The target is an HNH domain-containing protein from Eubacteriales.

Target sequence: MARSIMQVGRYCYICKKEYNLYTTTNLEEHHVFGGPLRSLSEHYGLKVYLCHRHHNEPPTGVHFDATARWRLERDAKRAFDQRHGAGMLDKLIKKVQEDKADAV

Starting binder sequence: QPVRVRVEAIIPDGRDLRVHFVSPGNELVLVVPRESKPIVDRVLREMAARMRNTPDGEALILDIARRINRAVRADQARRRGQ

Structure prediction before any mutation:
Amino acid sequence: MARSIMQVGRYCYICKKEYNLYTTTNLEEHHVFGGPLRSLSEHYGLKVYLCHRHHNEPPTGVHFDATARWRLERDAKRAFDQRHGAGMLDKLIKKVQEDKADAV
Amino acid sequence: QPVRVRVEAIIPDGRDLRVHFVSPGNELVLVVPRESKPIVDRVLREMAARMRNTPDGEALILDIARRINRAVRADQARRRGQ
């Protein structure tokens, strides 16, 4: 399993980012880009730890809060592009989606 | 099932102050500037009644952290504006 490029250490990413609060218990791993892009998220470490409240609990969990999801995607793009070059995550996502469409 | 939120410790750590919150099933550490101790003390006093009896300990800790962070930011802005 690849290590995250979005954080060093095991803590709730959203608690730290939004509240400057370190929550280290009851953590769940969250792949920023899911579904057909889950393998890309794993391979490039586009993943964070989240506490249950920010992962799977309404109304602030990322599965219930589009703004929280968008912020994670933004942060993942910044981290990826800092390592691999400007605009490179968008190009990679497009290629993955094109490859899946061509396999039909 | 109401619970209590407690501050287990307030520990200086270099230029930071670490505020350790505890409630059943939760341990959370808020990090603020060391000079913000008076702000932390004030907000904890204001929230004391809620901390003794709350339906959701984690939610209260997040609310306390938000209030402290907001007050710290406002104080820093006032110091720069003078």

All structures and outcomes here come from computational prediction rather than measurement.

The first variant carries E27P, and predicted binding moves sharply upward. The starting binder cannot be placed reliably on the target, whereas this one settles with Pro27, in its third strand, just grazing target Tyr22, Thr23 and Thr25. Such light contact suggests that the benefit lies in restraining the backbone or removing a charge. This variant becomes the working design.

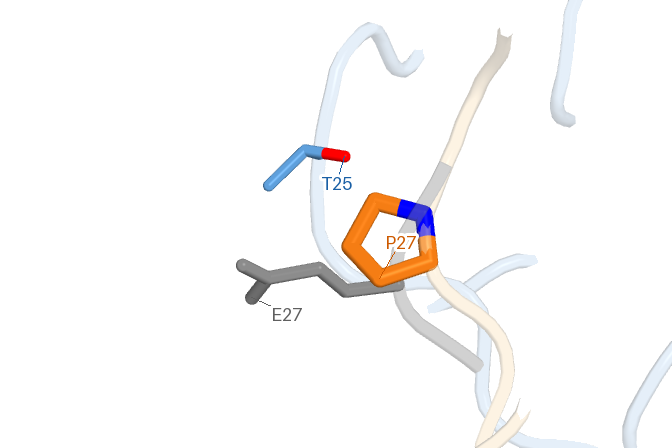
E27P near target Thr25, with the old side chain in gray, the new one in orange and target residues in blue. Dashes in these pictures mark polar contacts in a single prediction; the text follows the consensus of the predictions, so the two can differ.

Relative to the working design, V29A is predicted to be detrimental to binding. Either residue in this third-strand position forms a backbone-to-backbone hydrogen bond with target Tyr22, but binder Asn69 loses its hydrogen bond and packing with target Asn20. Valine favors a strand conformation more than alanine does and may steady the region, so it stays.

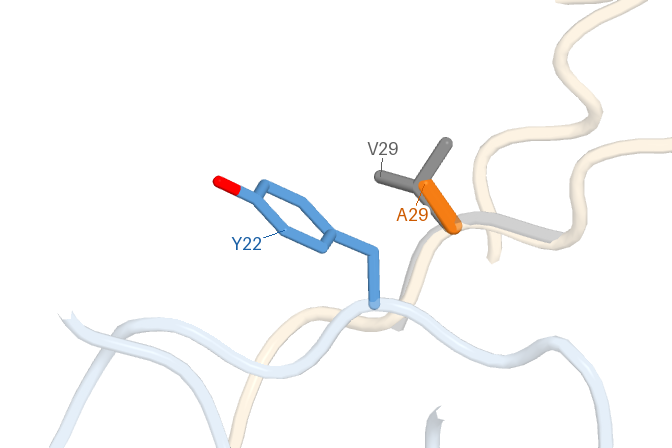
V29A beside target Tyr22.

In this model, P27R appears to leave the binder far worse at binding. Arginine, like proline, only skims the target loop. Although contacts form elsewhere, binder Asn26 loses its hydrogen bonds to the target's Thr25 and Asn26. With both glutamate and arginine faring poorly at position 27, the retained proline plausibly helps by being rigid and uncharged.

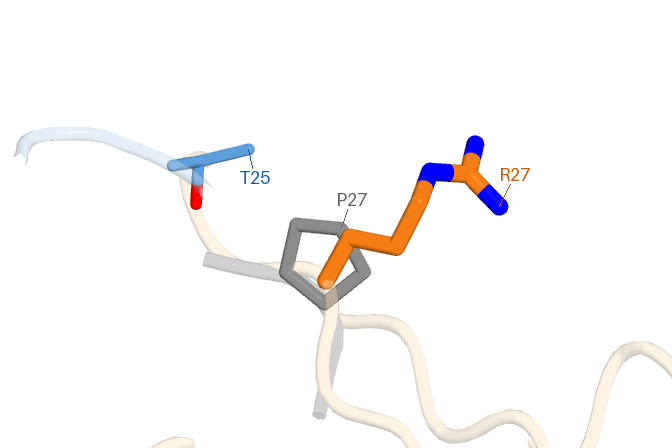
P27R beside target Thr25.

Next the binder is modified through I11V and L28Y, and its predicted affinity rises. Position 11, in the first strand, makes no lasting target contact with either residue. In the third strand, Tyr28 rests against target Leu21 and Thr23 as leucine did, and the backbone of binder Pro27 gains a hydrogen bond to that threonine. The ring may fit this surface better, but neither substitution is tested alone. Both are carried forward.

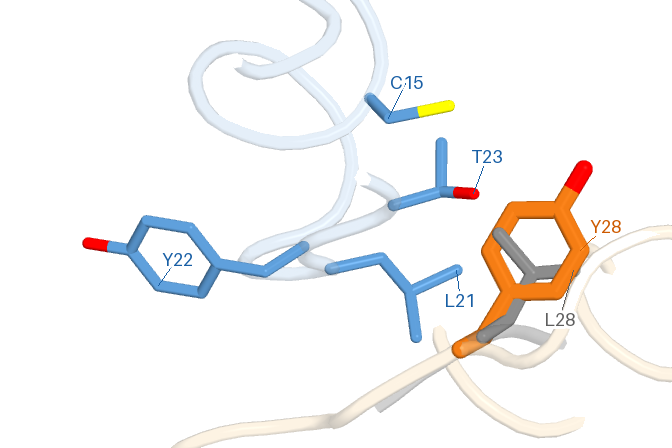
L28Y among target Cys15, Leu21, Tyr22 and Thr23.

For L62Y with N69T, both in the second helix, predicted binding shows no clear change. Binder Leu62 contacts target Tyr19 and His54, and tyrosine extends that patch to Cys15, Leu21 and Arg53. Binder Thr69 keeps asparagine's hydrogen bond to the backbone of target Tyr19, while adding packing there and a bond to target Asn20. Other contacts form too, but binder Asn26 loses hydrogen bonds, perhaps offsetting the gains. Neither substitution is kept.

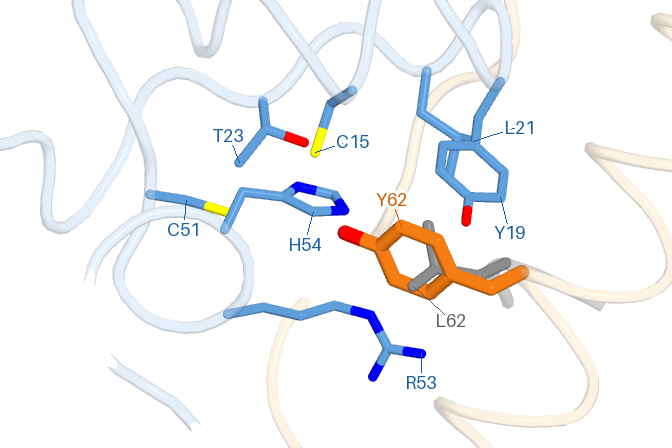
L62Y with target residues including Tyr19, Leu21, Arg53 and His54.

Together, V29Q and I61Y are expected to be highly detrimental to binding. In the working design, Val29 pairs with the backbone of target Tyr22, and Ile61, in the second helix, leans on target Leu21. The variant has no dependable bound arrangement. Crowding by tyrosine or a less stable strand could be responsible, and both substitutions are dropped.

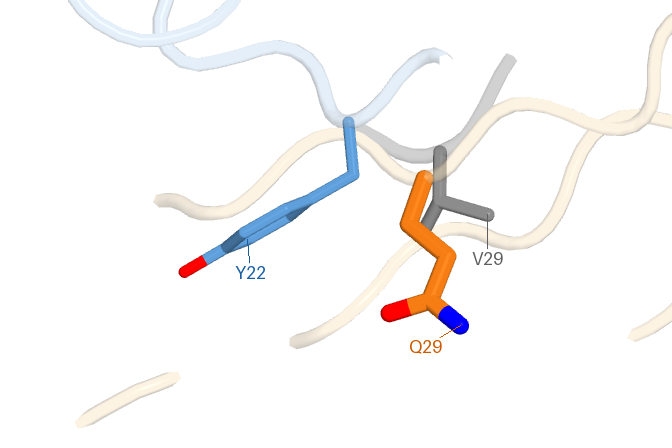
V29Q beside target Tyr22.

As modelled, E58Q makes the binder far better at binding. Glu58, in the second helix, forms a salt bridge with target Arg53, whereas glutamine hydrogen-bonds to that arginine and lies against it. Binder Pro27 and Ala65 gain packing with target Thr25 and Tyr19 respectively, though some other contacts disappear. A neutral amide costs less to withdraw from water than a carboxylate, which may explain why giving up a salt bridge pays. E58Q joins the working design.

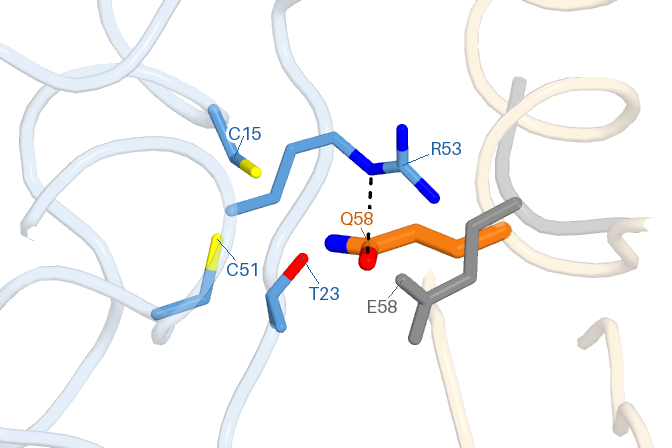
E58Q with target Cys15, Thr23, Cys51 and Arg53.

The binder then receives N69F, and its computed affinity falls. Asparagine's hydrogen bond to the backbone of target Tyr19 gives way to a ring that merely brushes target Glu18. Phenylalanine seems to find too little packing to repay the loss, so Asn69 remains.

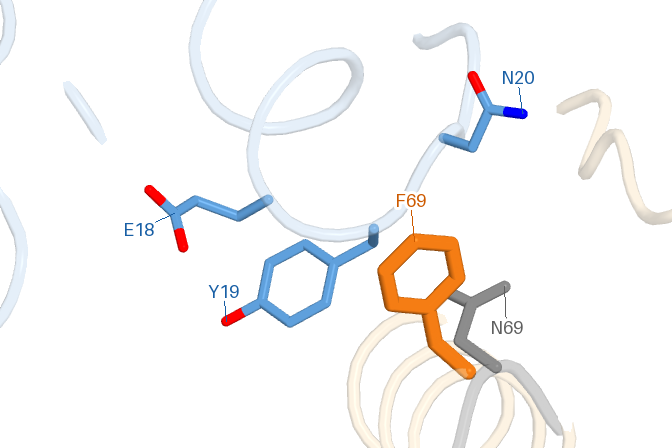
N69F near target Glu18, Tyr19 and Asn20.

With L62K, the direction of predicted binding is steeply downward. Lysine still meets target Tyr19, but gives up leucine's contact with target His54 and brings a positive charge close to target Arg53. Binder Gln58 loses its hydrogen bond to that arginine, and binder Val31 its backbone pairing with target Asn20. Repulsion probably contributes, and leucine is retained.

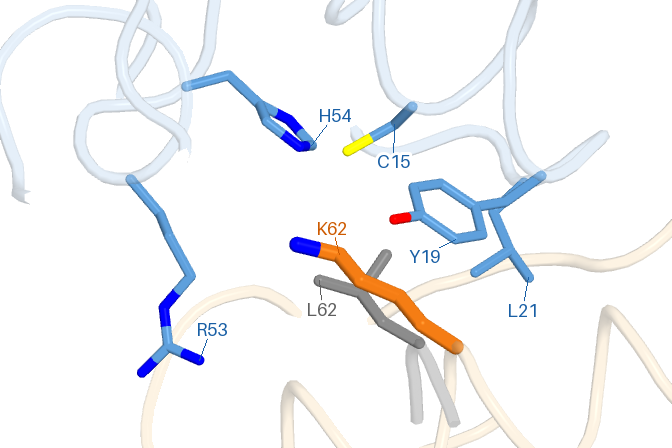
L62K amid target residues including Tyr19, Arg53 and His54.

The pair L30Y and I61V is predicted to be roughly neutral for binding. Tyr30, in the binder's third strand, covers target Asn20 and Leu21 just as leucine does, and binder Val61 preserves isoleucine's contact with target Leu21. Added contacts from binder Leu62 and Asn69 bring no clear advantage, and the working design is unchanged.

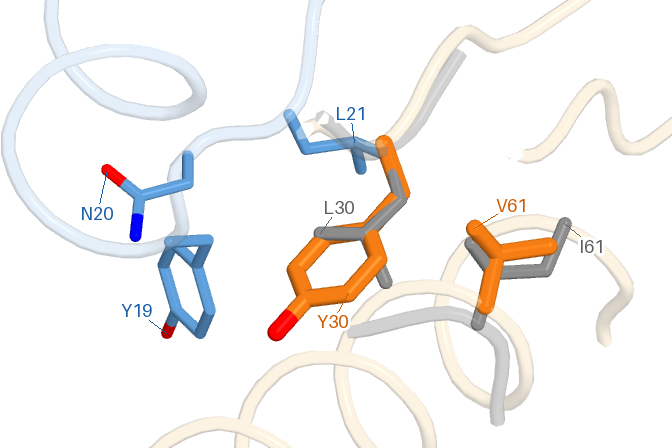
L30Y and I61V with target Tyr19, Asn20 and Leu21.

In the model, L30W leaves the binder worse at binding, and it is set aside. Tryptophan keeps contact with target Leu21 and hydrogen-bonds to the backbone of target Tyr19, but no longer rests on target Asn20. Binder Asn69 loses its own bond to that backbone, binder Gln58 and Leu62 lose some packing, and binder Asp56 nears the like-charged target Glu57. The bulky ring may be shifting the interface.

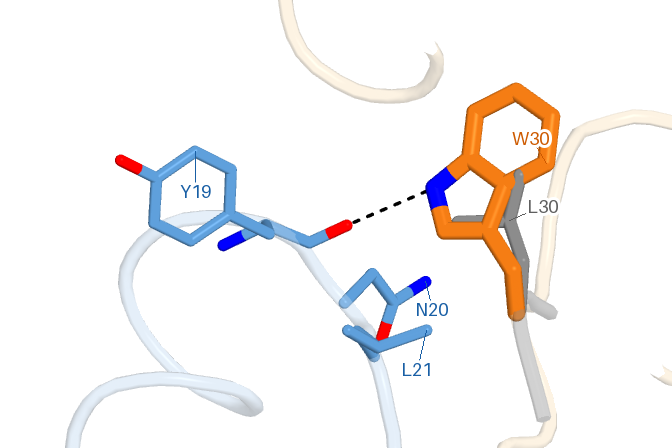
L30W with target Tyr19, Asn20 and Leu21.

When L62Y is made on its own, predicted affinity drops. Tyrosine again reaches beyond leucine's partners to target Cys15, Leu21 and Arg53. Hydrogen bonds appear at binder Asn26 and Pro27, but binder Val31 loses its backbone pairing with target Asn20, and binder Pro27 and Ala65 lose packing. A larger side chain can apparently touch more while seating its neighbors less well. Leu62 stays.

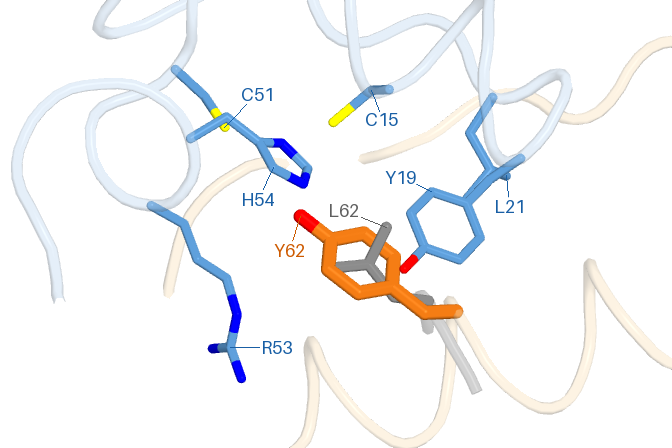
L62Y with target Cys15, Tyr19, Leu21, Cys51, Arg53 and His54.

A59E with A65L sends predicted binding sharply downward. In the working design's second helix, Ala59 scarcely reaches target Arg53 and Ala65 sits against target Tyr19. The variant cannot be positioned with confidence, so there are no new contacts to interpret. Leucine may be too large or the added acid unsuitable, and neither is adopted.

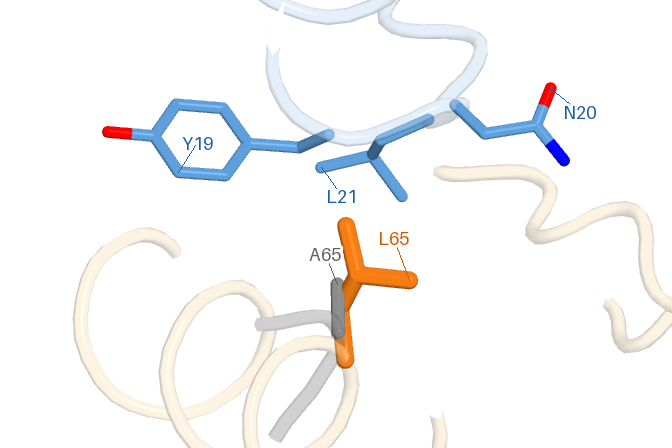
A65L near target Tyr19, Asn20 and Leu21.

N69L is expected to be about neutral for binding. Leucine cannot make asparagine's side-chain hydrogen bond to the backbone of target Tyr19, but it nestles against that residue and target Asn20. This packing, which phenylalanine lacks, seems to compensate. The working design keeps Asn69.

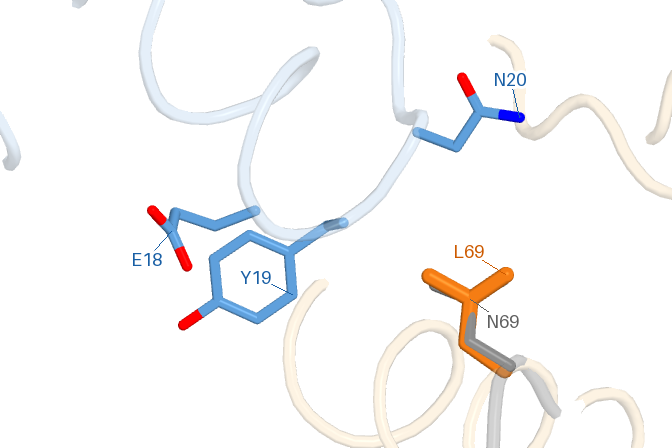
N69L near target Glu18, Tyr19 and Asn20.

Modelled alone, I61V appears to leave the binder no better or worse at binding. Both branched side chains contact target Leu21, suggesting that isoleucine's extra carbon contributes little. Ile61 remains in place.

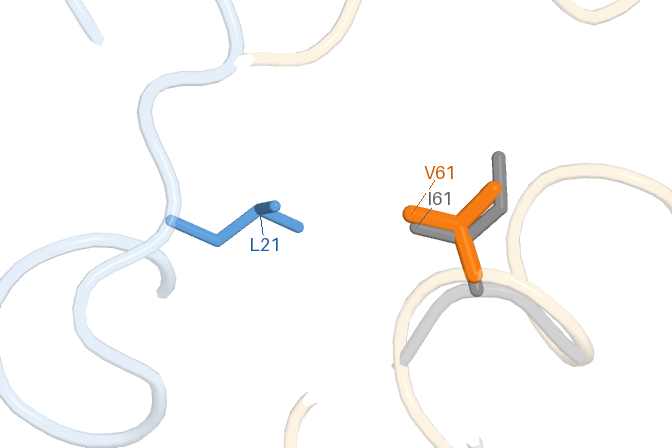
I61V beside target Leu21.

The binder next takes Q58E and I61E, and its computed affinity plunges. Gln58's hold on target Arg53 and Ile61's contact with target Leu21 give way to a complex with no reliable arrangement. Glutamate has already fared worse at position 58, and a charge facing leucine is probably costly too, but their shares cannot be separated. Both are discarded.

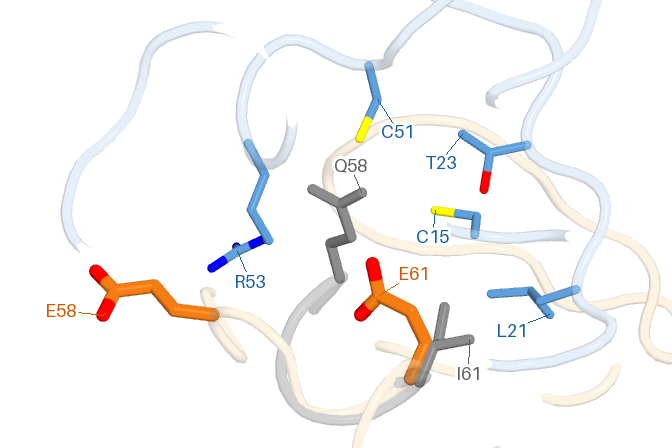
Q58E and I61E laid onto the working design's pose, with target residues including Leu21 and Arg53.

For D56W with Q58D, predicted binding moves far downward. Asp56, in a binder loop, forms a salt bridge with target Arg53, the residue that binder Gln58 also engages. Neither replacement keeps a steady target contact, and binder Pro27, Leu62 and Ala65 lose packing. Releasing the arginine is a likely cause, though neither substitution can be singled out, and neither is kept.

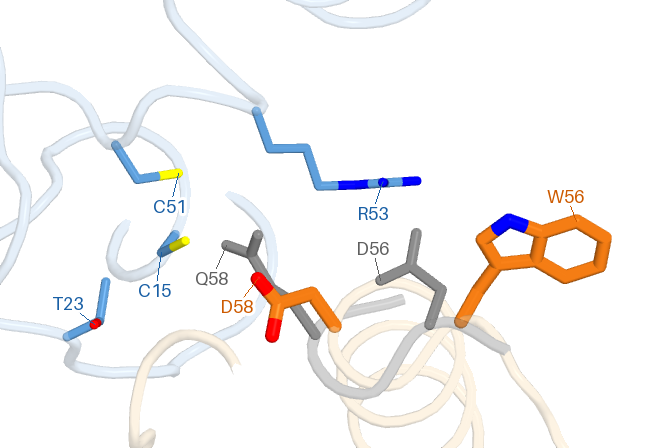
D56W and Q58D with target Cys15, Thr23, Cys51 and Arg53.

The best design overall carries I11V, E27P, L28Y and E58Q. It has a confidently modelled interface and is predicted to bind far better than the start.

Final binder sequence: QPVRVRVEAIVPDGRDLRVHFVSPGNPYVLVVPRESKPIVDRVLREMAARMRNTPDGQALILDIARRINRAVRADQARRRGQ

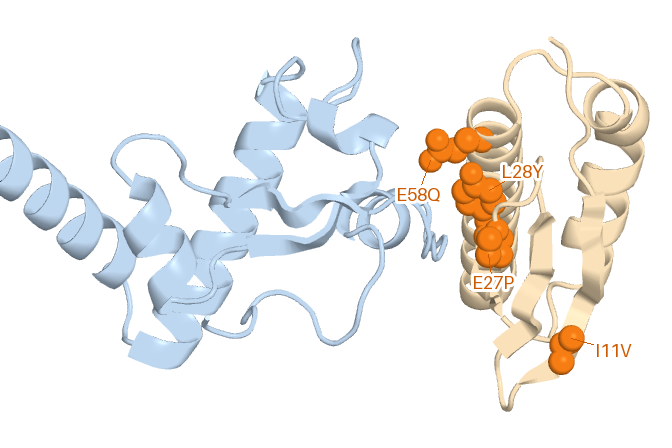
The final complex, with the target in pale blue, the binder in pale orange and side chains that differ from the start as orange spheres.

The predictions favor a binder that lays a strand along the target loop around Asn20 to Thr25. Binder Val29 and Val31 pair through their backbones with target Tyr22 and Asn20 respectively, while binder Asn26 hydrogen-bonds to target Thr25. Along that strand, the preferences are proline at 27, valine over alanine at 29, and leucine at 30. Tyrosine appears suitable at 28 and tolerated at 30, though both are seen only in paired substitutions.

On the binder's second helix, the predictions favor medium-sized hydrophobic side chains: isoleucine or valine at 61 against target Leu21, and leucine at 62 against target Tyr19 and His54. Binder Ala65 and Arg66 also rest on that tyrosine, and position 69 can engage it with either asparagine or leucine. Target Arg53 is best met by neutral Gln58 alongside the binder's acidic Asp56.

The predictions argue against charged residues at binder position 27, an acid at 58, lysine or a lone tyrosine substitution at 62, tryptophan at 30 and phenylalanine at 69. Extra bulk at 56, 61 or 65, acids at 59 or 61, and glutamine at 29 are also suspect, although that evidence comes only from combined substitutions.